Target, the bacterial monooxygenase YdhR: MKQLLVFEFPSTGPFGPEAEAAYADLADDIAGQEGLVWKVWTEDPQREVAGGVYLFADEASARAYVEKHTARLAGFGITDITATAYEVNEGLSRVDHALLER

Starting design, a 91-residue minibinder: GLSAEELAELLIEEAEKAEEEGEVPNLGEYFERIFDEVDVEEAEEVAEKLAEFAKRQQEFKFFLRYYAVRFYVNAKKESARELAEKILEKL

The predicted pose of the binder on its target:
């Protein structure tokens, strides 16, 4: 069962182009993550939050990533993390043009 | 106090310990102190030391690029900006 994973955490930056530069190597590494279909990096400088929305091919790969990424974020000093996983209704999502495969 | 080079050695030791224990390193305080303590004369040597270690540990490379970018953008003094620039050139 495909899993949609939502991370959100407090962040005072970097955002935008600075984030693109600061996280370039991490983004390349995440692109090769086992089971990852795609990630959308999210940020809201005014609310001082950052995060991501991920689609994983299965529950096991999503769970492994949650553990790995939460530990990694702690290494950046980020500790107030919300990570929520949802099952995907593929039929409805495809009607609304969701990209569920790479 | 400790020089930027001595702090870089401690940072690398902490990163090696975390890898040996299968943990993600917590290196932020070391990076902040290194950029605070570095002077222009030692910037090249410190950058070489950190970038060379990044070739051996991929997670360290993620943190090194992150902090180099942050300090490059936010540098309050020339030596910190110089160190950040030299690190980014070597990555």
């Amino acid at each position: 069962m495909k899993q949609l994973l939502v991370f959100e955490f407090p962040s005072t930056g970097p955002f935008g182009p600075e984030a693109e530069a600061a996280y370039a190597d991490l983004a390349d590494d995440i692109a090769g993550q086992e089971g990852l279909v795609w990630k959308v990096w999210t940020e809201d400088p005014q609310r001082e939050v950052a995060g991501g929305v991920y689609l994983f091919a299965d529950e096991a790969s999503a769970r492994a990533y949650v553990e790995k990424h939460t530990a990694r974020l702690a290494g950046f000093g980020i500790t107030d993390i919300t990570a929520t996983a949802y099952e995907v209704n593929e039929g409805l999502s495809r009607v609304d043009h969701a990209l569920l495969e790479r | 106090g400790l020089s930027a080079e001595e702090l870089a050695e401690l940072l690398i030791e902490e990163a090696e310990k975390a890898e040996e224990e299968g943990e993600v390193p917590n290196l932020g305080e070391y990076f902040e102190r290194i950029f605070d303590e570095v002077d222009v004369e030692e910037a090249e040597e410190v950058a070489e030391k950190l970038a060379e270690f990044a070739k051996r540990q991929q997670e360290f490379k993620f943190f090194l690029r992150y902090y180099a970018v942050r300090f490059y953008v936010n540098a309050k003094k020339e030596s910190a900006r110089e160190l950040a620039e030299k690190i980014l050139e070597k990555l």

The site on YdhR comprises helical residues from Glu18 to Asp29 and from Arg72 to Phe76, together with adjacent loops. In the starting design, the binder's fourth helix lays Phe62, Phe63, Tyr66 and Val69 across a largely nonpolar target surface that includes Pro14, Ala21, Ala22, Tyr23, Leu26 and Phe76. Charged residues on the same binder helix pair with target Glu18, Asp25 and Arg72. All structures and binding effects described here are computed predictions, not experimental findings. Each candidate is made from, and compared with, the working design, meaning the best one so far.

Against the target, the P25Q candidate is predicted to perform on par with the starting design. Proline and glutamine alike only graze target Gly75 from this binder loop. Elsewhere, binder Tyr67 gains hydrogen bonds to the target backbone, while binder Glu59 loses its salt bridge to target Arg72. These shifts may offset one another, and proline stays.

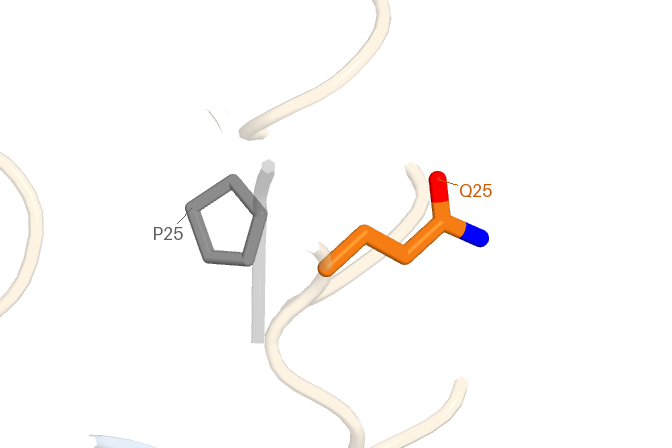
The P25Q change, with the old side chain gray and the new one orange; target residues, blue in close-ups, are too distant to appear here. Dashes in these pictures mark polar contacts in a single prediction; some don't hold up in repeat predictions, and the text doesn't count them.

Swapped into the working design, R65H severely impairs predicted binding. Arg65, on the binder's fourth helix, rests against target Asp25 and forms a salt bridge with it. Histidine is shorter, more rigid and mostly uncharged, but this candidate cannot be placed reliably on the target, so no particular contact can be blamed.

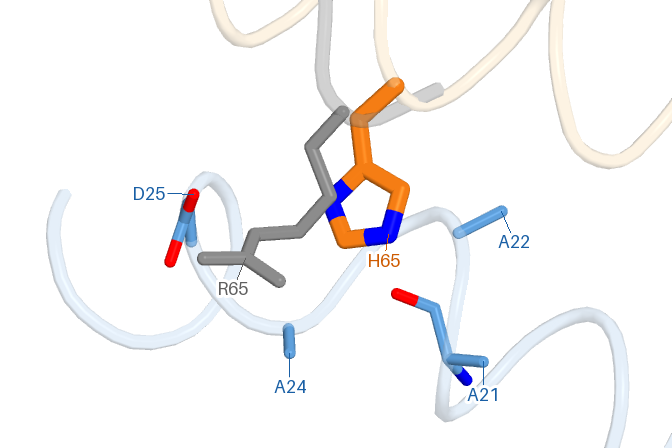
R65H beside target Ala21, Ala22, Ala24 and Asp25.

Consider V69L with R70K. Relative to the working design, predicted affinity is lowered. Binder Leu69 covers target Ala21 and Ala22 as valine does, but Lys70 keeps neither the arginine's contact with target Pro14 nor its salt bridge to Glu18. Binder Val73 also parts from Glu18. This end of the helix appears to sit less well, though either change could be responsible.

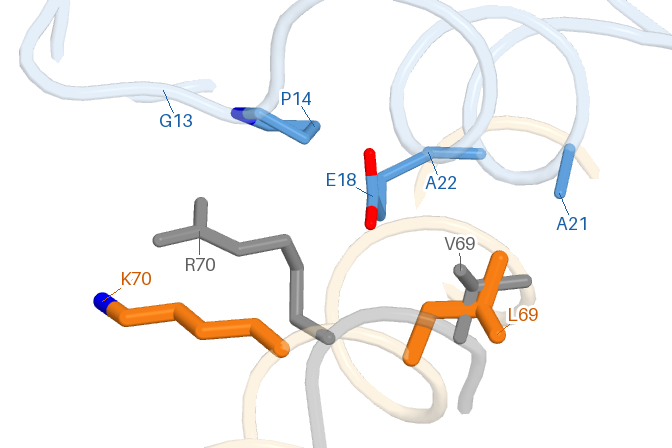
V69L and R70K with target Pro14, Glu18, Ala21 and Ala22.

The candidate carrying R65Q and Y66F is predicted to perform worse than the working design. Binder Gln65 replaces the salt bridge with hydrogen bonds to target Asp25 and the backbone of Ala24 and Asp25. Binder Phe66, lacking only the tyrosine hydroxyl, still meets target Pro14, Tyr23 and Phe76. Both positions remain engaged, and the contacts do not show which change is costly.

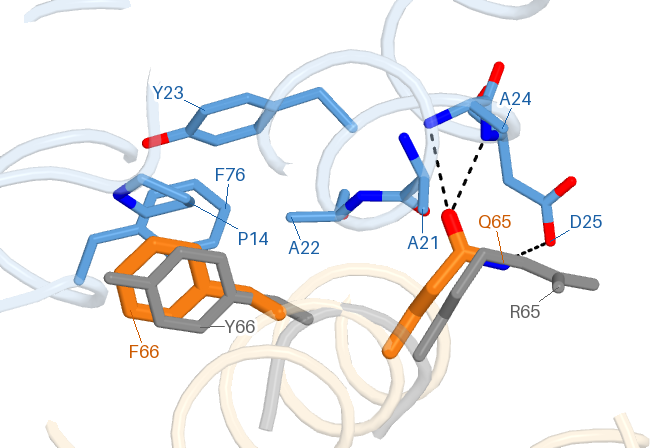
R65Q and Y66F among target Pro14, Tyr23, Ala24, Asp25 and Phe76.

Introduced into the working design, F63V boosts predicted binding. Phe63, on the binder's fourth helix, lies against target Gly75 and Phe76, whereas valine touches only Phe76. Binder Leu27 now makes a backbone hydrogen bond with Gly75, and binder Phe62 reaches Phe76. The smaller side chain plausibly lets its neighbours settle closer to the target. F63V is carried forward.

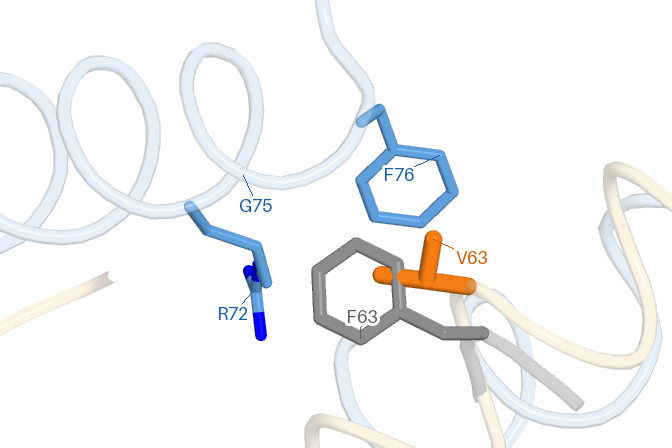
F63V facing target Arg72, Gly75 and Phe76.

With V69Y and R70P together, predicted affinity falls far below that of the working design. The original binder residues cover target Ala21, Ala22 and Pro14, while the candidate has no dependable bound arrangement. Proline lacks the backbone hydrogen-bond donor that a helix relies on, and tyrosine may be too large to face the alanines, so either could disrupt the fit.

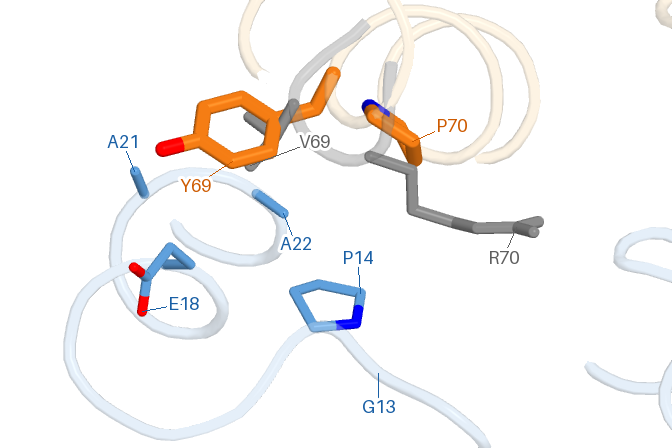
V69Y and R70P near target Pro14, Glu18, Ala21 and Ala22.

Against the target, the L27I and E59N candidate is expected to perform worse than the working design. In the binder's second helix, Ile27 loses the backbone hydrogen bond that leucine makes with target Gly75. Binder position 59 is only marginally in contact with target Arg72 before and after. Isoleucine's branching near the main chain may disturb the hydrogen bond, although removing a negative charge near Arg72 could also contribute.

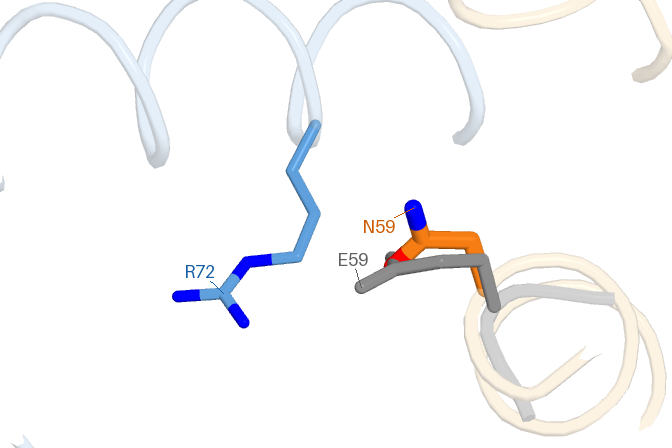
E59N next to target Arg72.

Swapped in together, R70G and V73M leave predicted binding essentially unaltered. Binder Gly70 gives up the arginine's contact with target Pro14, and Met73 takes the valine's place against target Glu18. Meanwhile, binder Tyr66 reaches Pro14 and binder Asn74 hydrogen-bonds to Glu18, which may compensate. Arg70 seems dispensable in this pairing, but neither change is kept.

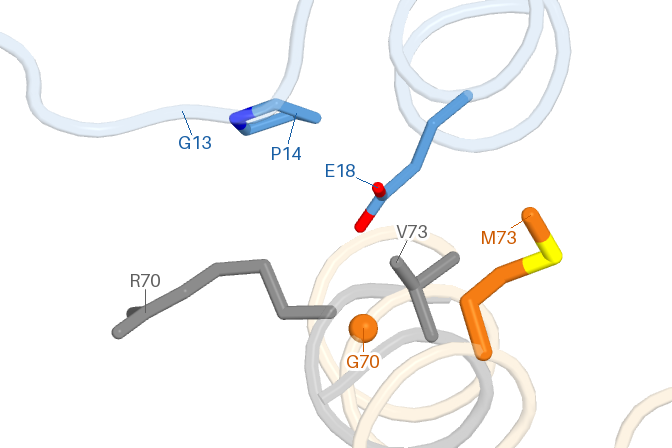
V73M and R70G with target Gly13, Pro14 and Glu18.

Consider N26L with G28D. Modelled affinity is lowered relative to the working design. Binder Asn26 and Gly28, where a loop enters the second helix, skim the target between Ala74 and Gly77. Leu26 retains only a faint contact with Ala74, Asp28 finds no lasting partner, and the backbone hydrogen bond between binder Leu27 and target Gly75 disappears. This close approach of main chains may leave little room for different side chains.

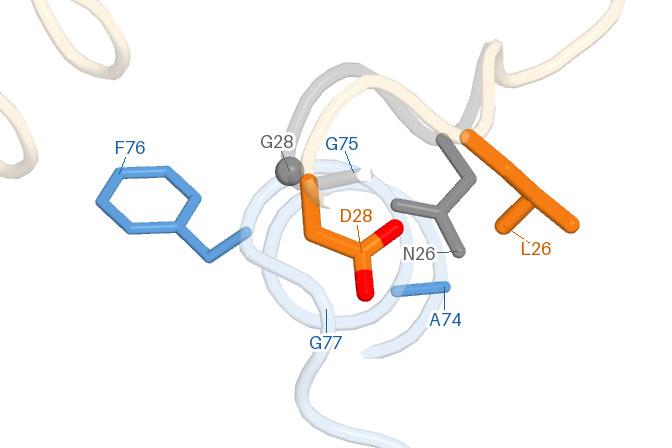
N26L and G28D opposite target Ala74, Gly75, Phe76 and Gly77.

The E59D and R65V candidate is predicted to perform far worse than the working design. The binder shifts on the target: its Asp59 forms a salt bridge with target Arg72, which glutamate only brushes, and its Val65 lies against target Pro14 and Tyr23 instead of Ala22 and Asp25. Binder Lys61 and Phe62 also leave Asp25. The new contacts apparently do not repay the loss of the original arrangement.

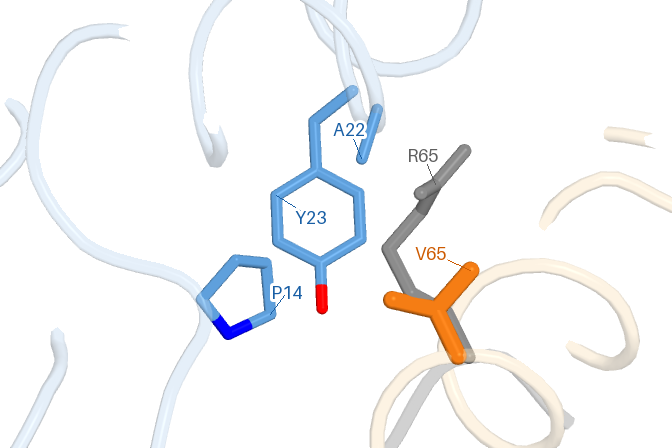
R65V with target Pro14, Ala22 and Tyr23, the old binder superimposed on the new pose.

Placed in the working design, R65L strongly impairs computed binding. Binder Leu65 keeps the contact with target Ala22 but loses both the packing and the salt bridge at Asp25, and binder Lys61 sits less closely against that aspartate. A bulky, branched hydrocarbon is plausibly a poor neighbour for a carboxylate, which favors water or a polar partner.

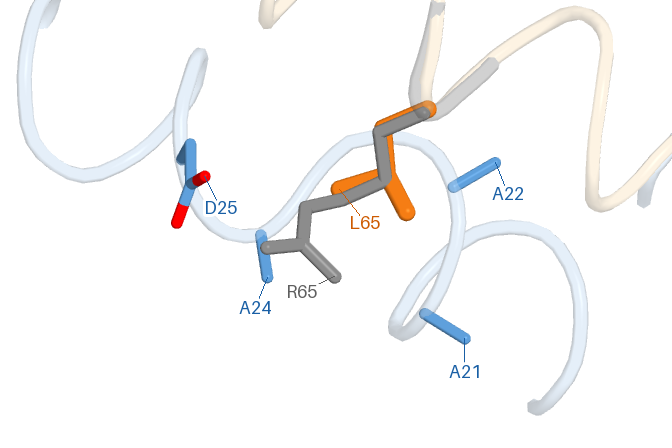
R65L beside target Ala21, Ala22, Ala24 and Asp25.

With Y66V, predicted affinity is greatly lowered relative to the working design. Tyr66, in the middle of the binder's contact surface, spans target Tyr23 and Phe76. Valine touches target Ala22 and Tyr23 but does not reach Phe76, and the hydrogen bond between binder Leu27 and target Gly75 is also lost. A large ring seems necessary to join the two sides of the site.

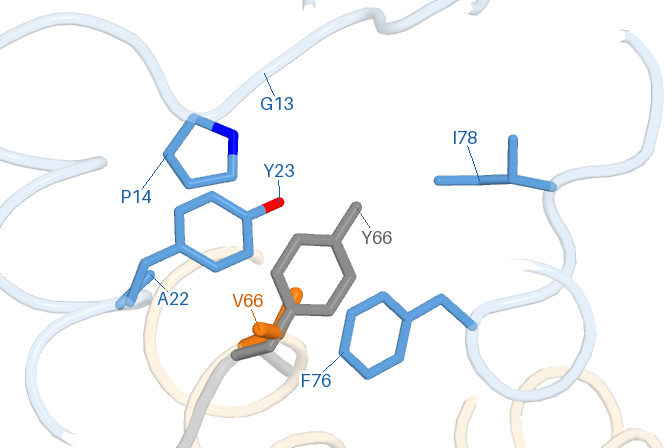
Y66V among target Pro14, Ala22, Tyr23, Phe76 and Ile78.

Against the target, the V24F and Q58K candidate is predicted to perform better than the working design. In the binder loop, Val24 meets only target Ala71, whereas phenylalanine spreads across Lys68, Ala71 and Arg72. On the binder's fourth helix, Lys58 turns a glancing contact with target Asp29 into a salt bridge. Broader packing and complementary charge could each help, and both changes are carried forward.

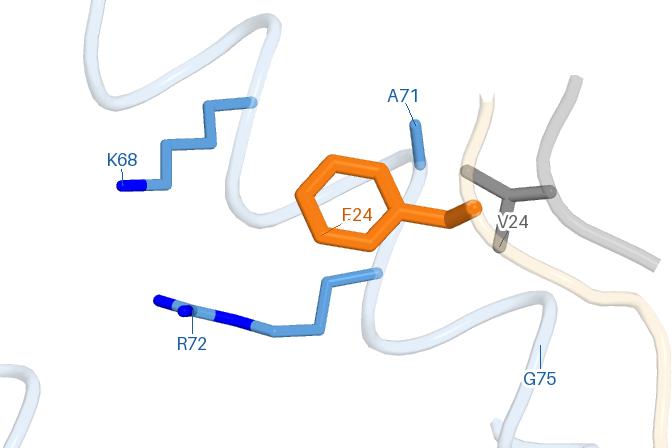
V24F against target Lys68, Ala71, Arg72 and Gly75.

Swapped into the working design, K61H impairs predicted binding. Binder His61 still touches target Asp25, but a hydrogen bond replaces the lysine's salt bridge. Binder Arg65 no longer rests on Asp25, and binder Gly28 loses a backbone hydrogen bond to target Gly75. A flexible, positively charged side chain appears better suited to this acidic patch.

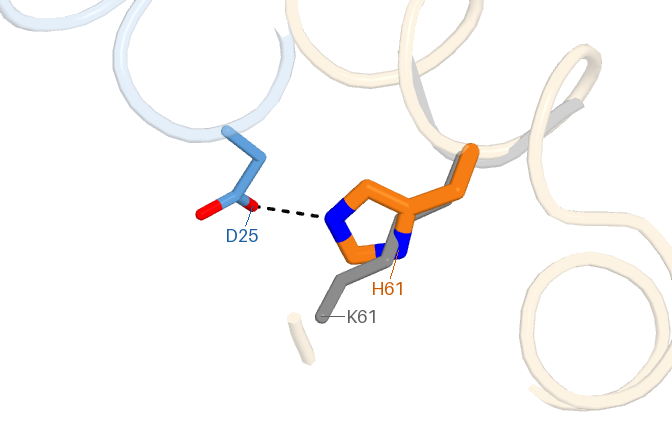
K61H next to target Asp25.

Consider L11A with F62M. Relative to the working design, predicted affinity is raised. Binder position 11, in the first helix, stays clear of the target in either form. Binder Met62 keeps the phenylalanine's contacts with target Asp25, Leu26 and Asp29 and adds Phe76, while binder Phe24 moves from target Lys68 and Ala71 onto Gly75 and Phe76. Methionine's flexibility may allow a closer fit, though an indirect effect of L11A cannot be excluded. Both changes are kept.

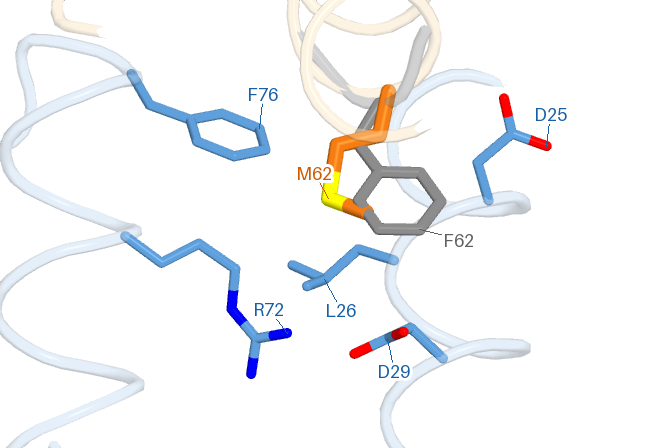
F62M among target Asp25, Leu26, Asp29, Arg72 and Phe76.

The R65A candidate is expected to perform on par with the working design. Binder Ala65 gives up the salt bridge to target Asp25 and only grazes Ala22, but binder Tyr66 and Val69 gain contact with target Pro14, and Val69 with Glu18. The salt bridge thus appears dispensable here. Earlier replacements may have suffered more from awkward shape than from lost charge, or the changes adopted since may cushion the loss. Arg65 is retained.

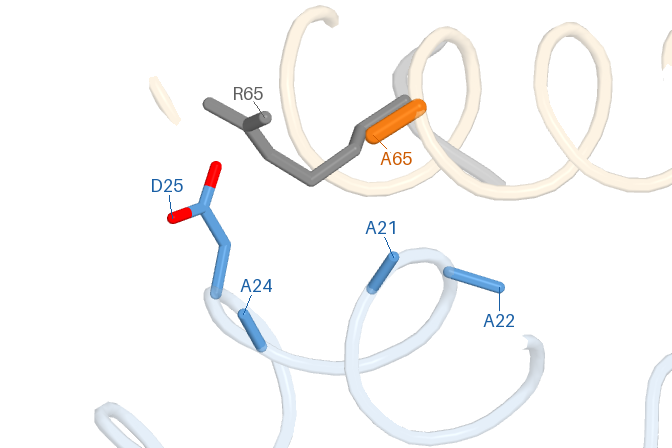
R65A beside target Ala21, Ala22, Ala24 and Asp25.

Introduced together, F24S and P25I impair modelled binding relative to the working design. Binder Phe24 covers target Arg72, Gly75 and Phe76, whereas the small, polar serine merely brushes target Ala71. Binder position 25 stays at the fringe of Gly75. Loss of the ring is the likelier cause, since replacing Pro25 with glutamine is tolerated in the starting design, but isoleucine is not tested alone.

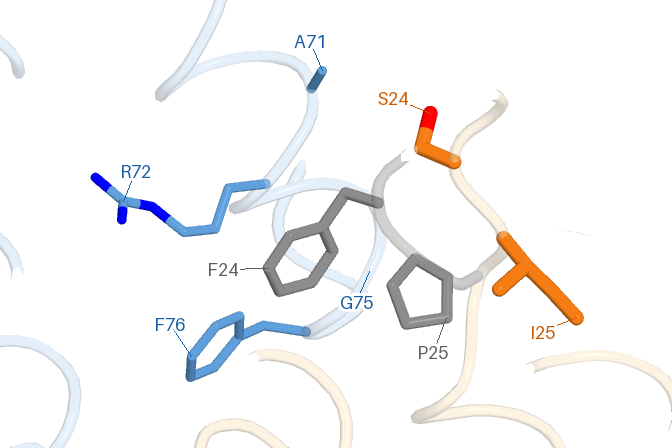
F24S and P25I near target Ala71, Arg72, Gly75 and Phe76.

With Y67R and V69I, predicted affinity is sharply lowered relative to the working design. Binder Arg67 preserves the tyrosine's hydrogen bond to the backbone of target Phe76 but not its packing against that residue. Binder Ile69 extends beyond target Ala21 and Ala22 to Pro14 and Glu18. Despite these added contacts, trading a ring for a charge near Phe76, or adding bulk opposite the alanines, may spoil the fit.

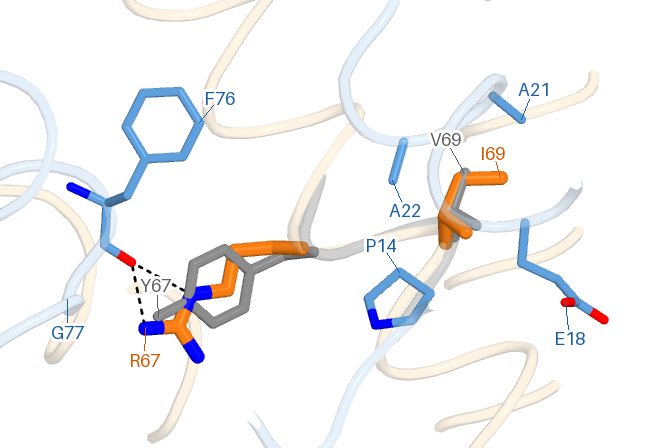
V69I and Y67R with target Pro14, Glu18, Ala21, Ala22 and Phe76.

Against the target, the V63S and Y67F candidate is predicted to perform worse than the working design. Both binder positions still touch target Phe76, but Phe67 has no hydroxyl to bond with its backbone, and Ser63 offers less nonpolar surface. Binder Phe24 and Met62 also withdraw from Phe76. The cluster around that ring seems to loosen, and the effect cannot be assigned to either change alone.

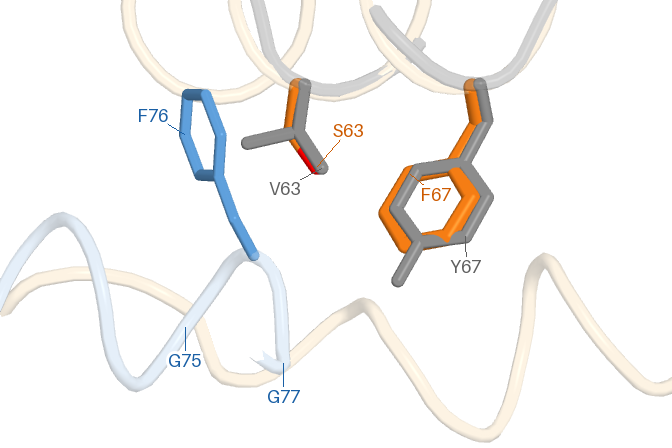
V63S and Y67F facing target Gly75, Phe76 and Gly77.

The best design overall carries L11A, V24F, Q58K, F62M and F63V and is predicted to bind far better than the starting design. Its sequence is: GLSAEELAELAIEEAEKAEEEGEFPNLGEYFERIFDEVDVEEAEEVAEKLAEFAKRQKEFKMVLRYYAVRFYVNAKKESARELAEKILEKL

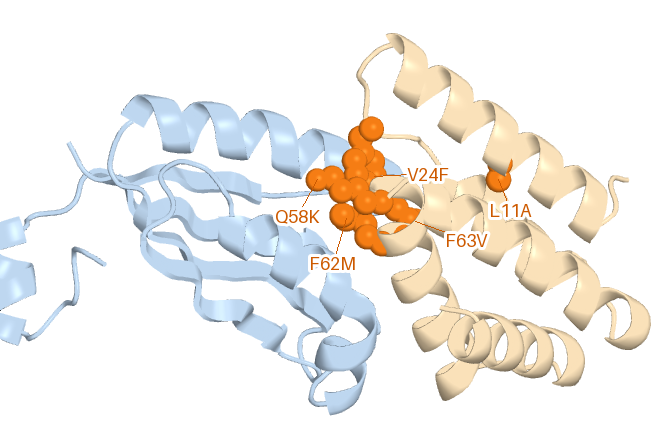
The final complex, with the target pale blue, the binder pale orange and the side chains that differ from the start shown as orange spheres.

The predictions favor a binder that surrounds target Phe76 with well-fitted nonpolar groups: an aromatic ring at binder position 24, a flexible methionine at 62, a compact valine at 63 and tyrosines at 66 and 67. Tyr66 also reaches target Tyr23, and Tyr67 bonds to the Phe76 backbone. Size has to suit the position, since valine improves on a ring at 63 but is far poorer than one at 66. Nearby, binder Leu27 and Gly28 hydrogen-bond to the backbone of target Gly75, and candidates that alter positions 26 to 28 fare worse.

Along the target's acidic helix, the predictions favor lysines at binder positions 58 and 61, opposite Asp29 and Asp25. Binder position 65 accepts arginine or, in the final design, alanine, while histidine and leucine are best avoided. Valine suits binder position 69, opposite target Ala21 and Ala22; every larger residue tried there fares worse, although always alongside another change. Binder positions 70 and 73 appear more tolerant, but proline within this helix remains a risk.